# Mutating a nanobody against Archease

A glutamate on a helix of Archease, from a Deltaproteobacteria bacterium, meets this nanobody through a salt bridge, a hydrogen bond and packing all at once. Around it lie hydrophobic side chains, strands and loops. Every structure and binding outcome here is computed, not measured.

Target sequence: MADHSFEEHVGEVRLLVRAGTLAELFAESGRALAELMTDAAGAPTGATEHVVVRARDREALLVEWINELVYRSETRKKVYTEFDVERVDDHELSVAAHGVDATDLRTAVKAATFHDLRIDEGPEGFRASVVLDV

Starting nanobody: QVKLQQSGGGLVQPGGSLRLSCAASESGVLIPRGGWYRQAPGNQRELVATITFGGNAKYADSVKGRFTISRDNAKNTVYLQMNNLEPGDTAVYYCNLKIYKGGRPAKNYWGQGTQVTVSS

Backbone model:
Amino acid sequence: MADHSFEEHVGEVRLLVRAGTLAELFAESGRALAELMTDAAGAPTGATEHVVVRARDREALLVEWINELVYRSETRKKVYTEFDVERVDDHELSVAAHGVDATDLRTAVKAATFHDLRIDEGPEGFRASVVLDV
Amino acid sequence: QVKLQQSGGGLVQPGGSLRLSCAASESGVLIPRGGWYRQAPGNQRELVATITFGGNAKYADSVKGRFTISRDNAKNTVYLQMNNLEPGDTAVYYCNLKIYKGGRPAKNYWGQGTQVTVSS
């Protein structure tokens, strides 16, 4: 199970995510990004995109994941709203991502940053905090 | 306790214009989605327009080309510019804002309603 919330702070947005598994953490971060861009109305309209990102640790991986989604949304004019995580560890994430077309998309998020970036693992699962440049 | 304050509205002749505002009362909130709804007597409340945090808007077919939803994130305010008003636009207009505060799950808040009357 996973959920997210946001905090606004002077030209930045902090994304907070909770999840039971690492896979759920990455999927929920993608859904949170989508919430800033779309009402999520309507079915996914294109072919599934297979996304693979790699990084030196799970924190860097989260930043690379969010930035890859921002990049793809901007270049392909889609908002990715559904995610099937195929595999994940501390260095690699593989996701089947599904999007809705967004030809008039205004990108809300410029990038995820390393500022105050944390992923905490505990008995109840994972908690992450990541600052988004908006 | 977050509260929404609506302003604008009133009586206008057909072809006229009005601008509605809906402001959240507190700082430190994030509004991923705002919307305007309207309800005429005897009818169900209907969606008029929505806008996302990034500014992507959607409109009901009946208002496309005449109404514009916008927002000012620094003021936590959502607006509805209504041009070329018709008698069929007469209704009470309500804003609805989805709001995150304090790292808690989001809640939806409704404004108090603003009467718009289009009469010749």

That glutamate is the target's Glu35. Numbering runs sequentially along each chain, not by an antibody scheme, and all mutations are in the binder.

## Trial 1: Val29Arg/Asn56Glu

Val29 in CDR1 grazes target Glu8, while Asn56 in CDR2 hydrogen-bonds to the backbone of target Met37 and Arg106 and rests against Leu105. Is predicted binding increased, decreased or unchanged by Val29Arg/Asn56Glu?

It is greatly decreased, and no reliable complex emerges. Glutamate lacks asparagine's side-chain hydrogen-bond donor, which may matter, but either mutation could be responsible.

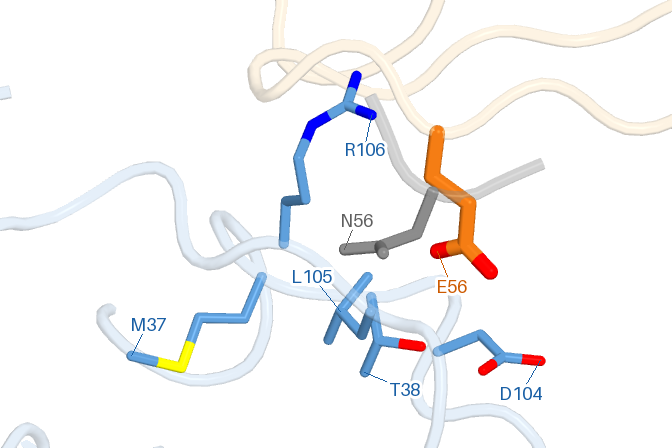
Asn56Glu near target Met37, Leu105 and Arg106, with the old side chain gray, the new one orange and target residues blue. Dashes in these pictures mark polar contacts in a single prediction; the discussion ignores those that don't recur across predictions.

## Trial 2: Val29Arg/Tyr100Leu

Tyr100 in CDR3 hydrogen-bonds to target His4 and Glu35 and lies against Ser5, Phe6 and Glu35. How does Tyr100Leu, together with Val29Arg beside target Glu8, affect recognition?

Predicted recognition suffers badly, leaving the binder's placement uncertain. Leucine has neither ring nor hydroxyl, a plausible cause, though Val29Arg may contribute.

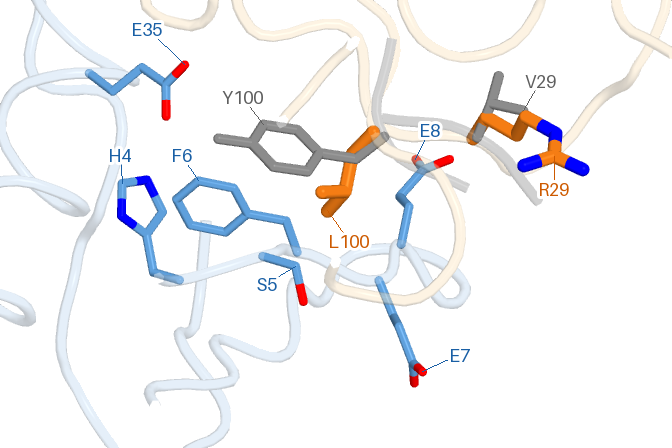
Val29Arg/Tyr100Leu laid onto the earlier pose, near target His4, Phe6, Glu8 and Glu35.

## Trial 3: Lys98Arg

Lys98 in CDR3 forms a salt bridge with target Glu35. If we swap in Lys98Arg, does the binder hold on any differently?

Yes, its predicted hold weakens. Arginine keeps the salt bridge, so the contacts do not explain the loss; perhaps its broader tip fits less comfortably.

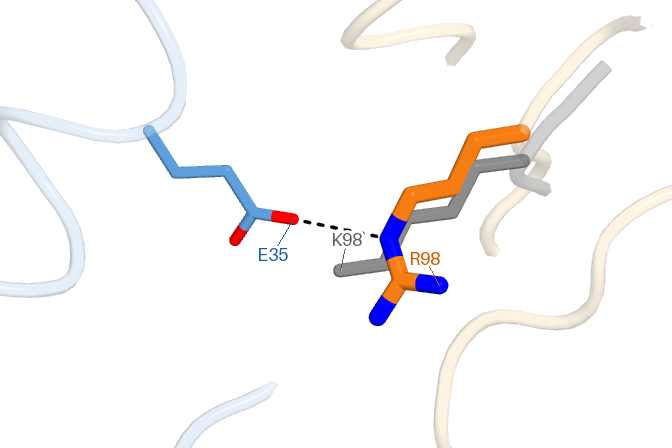
Lys98Arg beside target Glu35.

## Trial 4: Leu30Arg/Gly54Glu

Leu30 in CDR1 sits against target Phe6 and Val13, and Gly54 in CDR2 shares a backbone-to-backbone hydrogen bond with target Leu36. Does Leu30Arg/Gly54Glu improve predicted affinity?

No, predicted affinity drops steeply, and the model finds no convincing arrangement. Both mutations bring charge toward hydrophobic residues, where shedding water is probably costly.

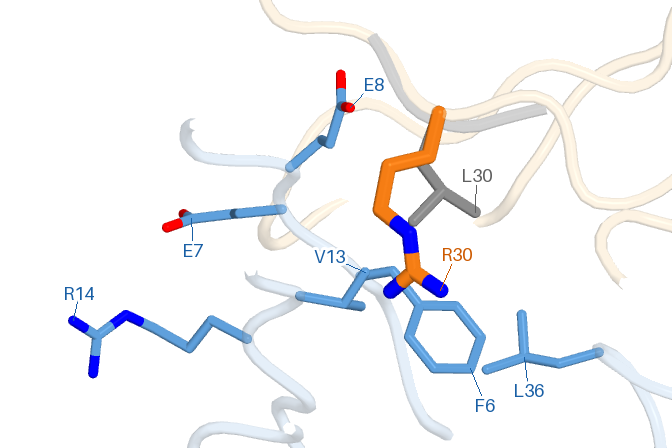
Leu30Arg laid onto the earlier pose, near target Phe6, Val13 and Leu36.

## Trial 5: Lys58Arg

Lys58 in CDR2 only brushes target Asp39. Does Lys58Arg make the binder stick better?

No, predicted binding stays roughly where it was. Arginine forms a salt bridge with Asp39, but competition from water may leave little net gain. The starting design remains the running best.

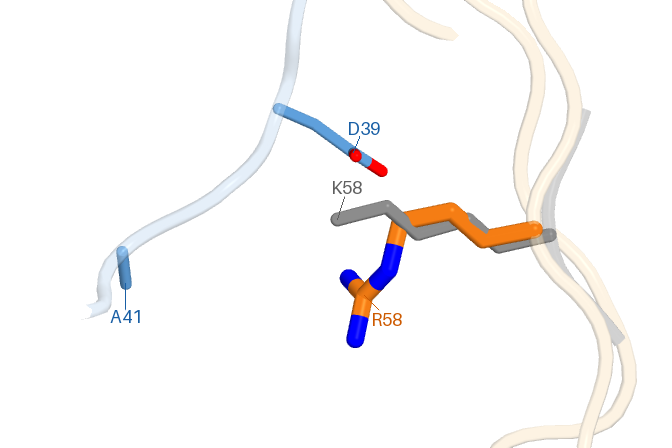
Lys58Arg near target Asp39 and Ala41.

## Trial 6: Thr52Leu/Tyr100Lys

Thr52 in CDR2 nestles against target Met37 and Thr38, while Tyr100 links target His4 and Glu35. Does Thr52Leu/Tyr100Lys increase binding, decrease it or leave it unchanged?

Predicted binding decreases sharply. Lys100 reaches target His4 and Phe6 but not Glu35, and Leu52 trades target Met37 for Asp39. Binder Gly54 and Asn56 lose their hydrogen bonds to the target backbone, and new packing by binder Leu30 and Phe53 apparently cannot compensate. The mutations' separate effects are unknown.

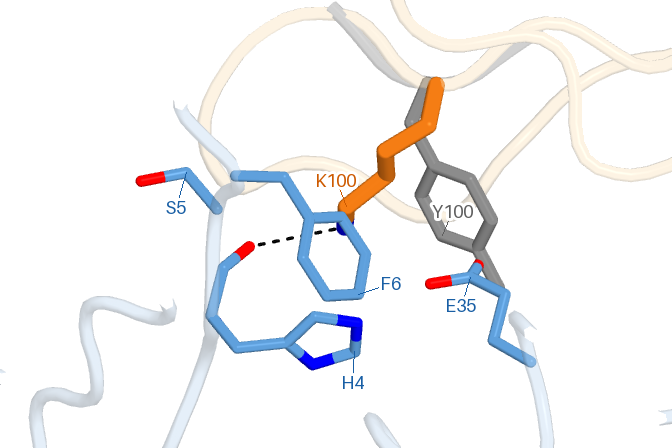
Tyr100Lys near target His4, Phe6 and Glu35, with the old binder laid onto the new pose.

## Trial 7: Thr52His

Here Thr52, against target Met37 and Thr38, changes alone. What does Thr52His do to recognition?

Recognition is predicted to suffer. His52 hydrogen-bonds to the backbone of target Glu35 and Thr38, but binder Phe53 loses target Val13, and binder Gly54 loses its bond to target Leu36. Like leucine, the larger histidine may push CDR2 out of position.

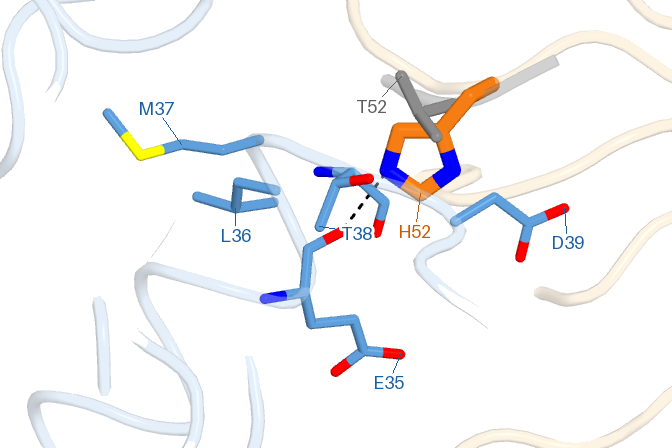
Thr52His beside the target stretch from Glu35 to Asp39.

## Trial 8: Leu30Tyr/Gly103Ala

Leu30 contacts target Phe6 and Val13, and the backbone of Gly103 in CDR3 hydrogen-bonds to target Ser5. Does the binder hold on differently with Leu30Tyr/Gly103Ala?

Yes, it loses much of its modelled hold, and its position becomes unclear. Tyrosine may be too bulky, or alanine may disfavor a backbone shape that glycine allows.

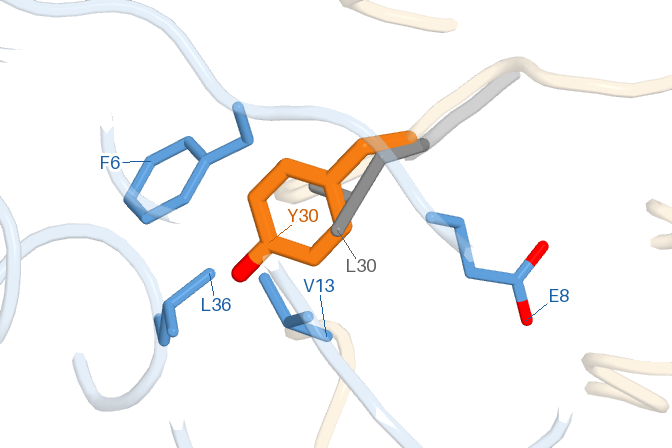
Leu30Tyr laid onto the earlier pose, near target Phe6, Glu8, Val13 and Leu36.

## Trial 9: Pro32Gly/Arg33Tyr

In CDR1, Pro32 leans on target Glu35 and Arg33 forms a salt bridge with target Asp39. Does Pro32Gly/Arg33Tyr raise computed affinity?

No, computed affinity drops. Tyr33 touches Asp39 without the charge pairing, and Gly32 makes no lasting contact. Binder Arg104 and Pro105 gain contacts, but the hydrogen bonds from Gly54 to target Leu36 and from Tyr100 to target His4 disappear. Replacing rigid proline may loosen the loops' arrangement.

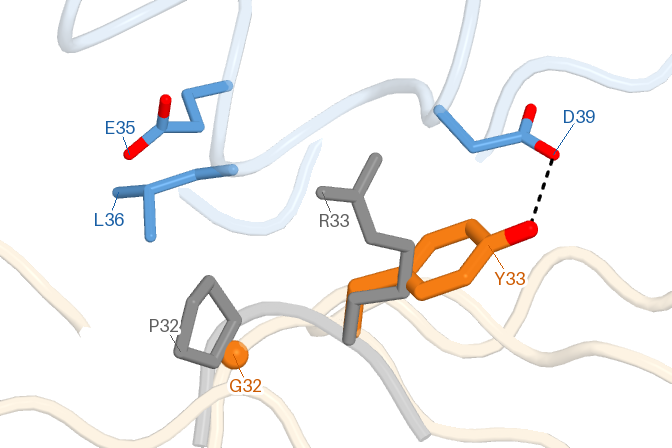
Pro32Gly/Arg33Tyr near target Glu35, Leu36 and Asp39.

## Trial 10: Arg33Tyr/Gly55Arg

Arg33 pairs with target Asp39, and Gly55 in CDR2 skims target Arg106. Does Arg33Tyr/Gly55Arg help the binder stick?

No, predicted binding is about the same, and neither mutation is kept. Tyr33 lies against target Glu35 and Asp39, while Arg55 finds no stable partner. This suggests that Arg33's salt bridge is dispensable and that Pro32Gly drives the previous loss, although neither trial isolates a mutation.

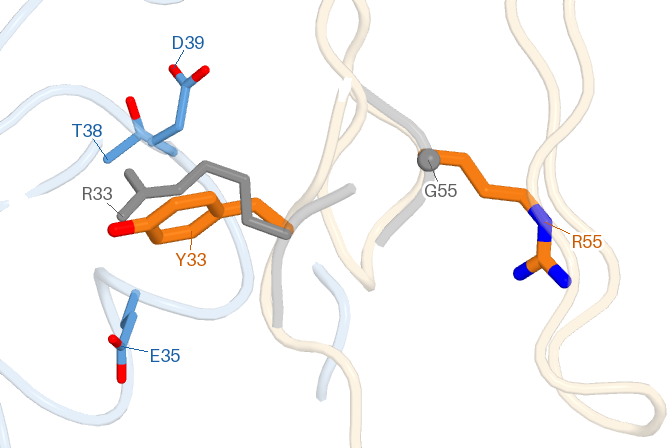
Arg33Tyr/Gly55Arg with target Glu35, Thr38 and Asp39.

## Trial 11: Phe53Leu/Tyr100Val

Phe53 in CDR2 sits among target Val13, Leu36, Ala108 and Val134, and Tyr100 reaches target His4, Phe6 and Glu35. Is binding increased, decreased or unchanged with Phe53Leu/Tyr100Val?

Predicted binding is greatly decreased, with no trustworthy structure to inspect. Smaller side chains probably leave gaps where the rings were, and valine cannot make tyrosine's hydrogen bonds.

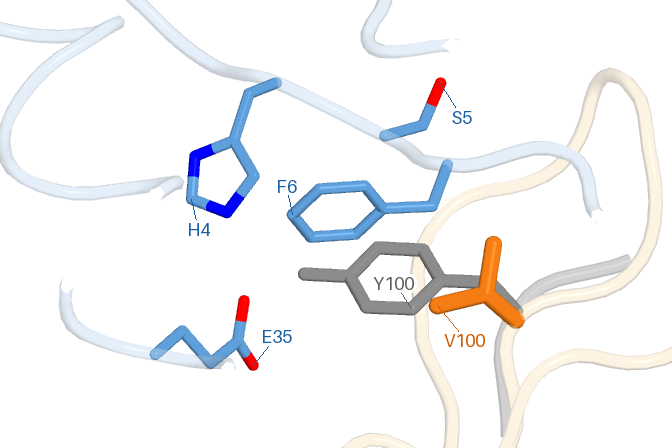
Tyr100Val laid onto the earlier pose, near target His4, Ser5, Phe6 and Glu35.

## Trial 12: Tyr100Trp

Now Tyr100, hydrogen-bonded to target His4 and Glu35, changes alone. How well does the Tyr100Trp variant recognize the target?

Modelled recognition is far poorer, and no dependable complex forms. An aromatic ring appears insufficient: tryptophan is larger and lacks the hydroxyl. The leucine, lysine and valine variants are also consistent with a need for tyrosine's shape and hydrogen bonding.

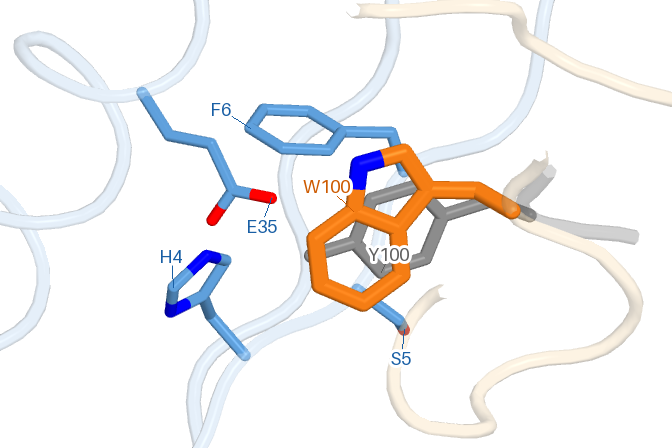
Tyr100Trp near target His4, Ser5, Phe6 and Glu35.

## Trial 13: Arg104Lys/Lys107Gln

In CDR3, Arg104 lightly touches target Ser5, and Lys107 has no consistent target contact. Does Arg104Lys/Lys107Gln change the binder's hold?

Not really; the predicted hold is much as before. Lys104 still grazes Ser5 and Gln107 stays clear, so both positions seem peripheral, although binder Arg33 loses its packing against target Asp39. The running best is unchanged.

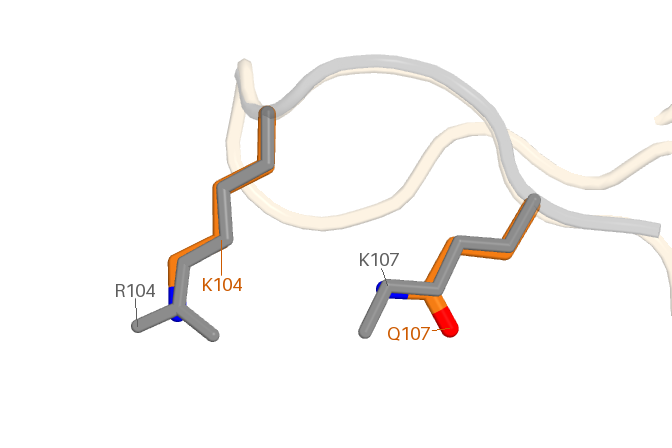
Arg104Lys/Lys107Gln, with no target residue close enough to draw.

## Trial 14: Leu30Ile

Leu30 rests on the target's strand residues Phe6 and Val13. Does Leu30Ile improve predicted affinity?

Yes, predicted affinity improves, and this becomes the running best. Ile30 keeps those contacts and adds target Glu7 and Glu8. Branching nearer the backbone may fit the strand more closely, without arginine's charge or tyrosine's bulk.

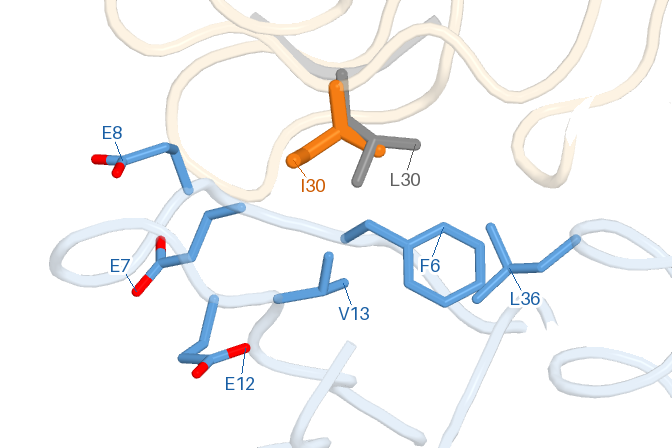
Leu30Ile among target Phe6, Glu7, Glu8 and Val13.

## Trial 15: Gly28Arg/Gly54Ala

With Ile30 in place, Gly28 in CDR1 brushes target Glu8, and Gly54 only skims target Leu36, Arg106 and Ala108. Does Gly28Arg/Gly54Ala make the binder stick better?

Yes, it improves predicted binding, and both mutations are kept. Arg28 forms a salt bridge with Glu8. Ala54 makes the backbone hydrogen bond with Leu36 and fits against target Met37, Arg106, Thr107 and Ala108. Binder Thr52 gains a hydrogen bond to the Met37 backbone, while binder Asn56 leaves target Leu105. The charge pair, the space-filling methyl group or both could explain the gain.

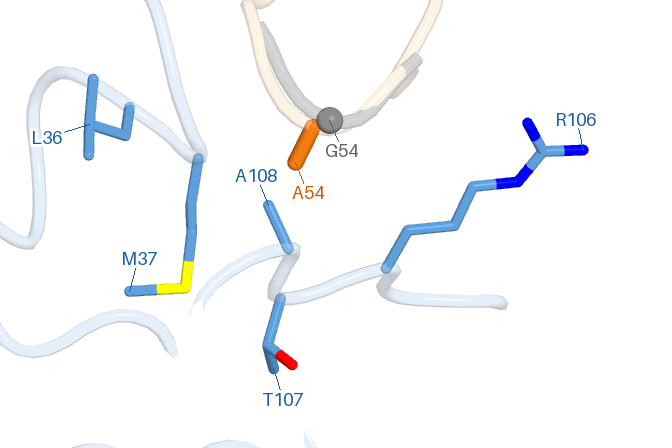
Gly54Ala among target Leu36, Met37, Arg106, Thr107 and Ala108.

## Gly28Arg/Leu30Ile/Gly54Ala together

The overall best design carries these three mutations. It is predicted to bind far better than the start, with a confidently modelled interface.

Final sequence: QVKLQQSGGGLVQPGGSLRLSCAASESRVIIPRGGWYRQAPGNQRELVATITFAGNAKYADSVKGRFTISRDNAKNTVYLQMNNLEPGDTAVYYCNLKIYKGGRPAKNYWGQGTQVTVSS

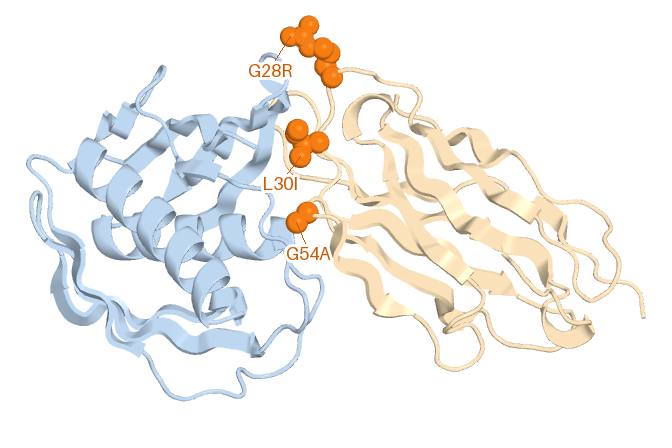
The whole final complex, with the target pale blue, the binder pale orange and the Gly28Arg/Leu30Ile/Gly54Ala side chains as orange spheres.

## What Archease wants from a binder

Around target Glu35, the predictions favor lysine at binder position 98, tyrosine at 100 and probably proline at 32. The hydrophobic surface around target Val13 suits isoleucine at 30 and apparently phenylalanine at 53. Along the target's Leu36 to Asp39 stretch, they favor compact binder residues that hydrogen-bond: Thr50, Thr52, Asn56 and, through its backbone, Ala54. That alanine is favored jointly with Arg28, which faces target Glu8.

The predictions argue against replacing binder Tyr100 or enlarging positions 52 and 98. Less certainly, because these mutations come in pairs, they discourage charge at 30, 54 or 56, a large ring at 30, arginine at 29 and alanine at 103. An added salt bridge is no guarantee of a gain, and new hydrogen bonds may not repay the loss of existing ones.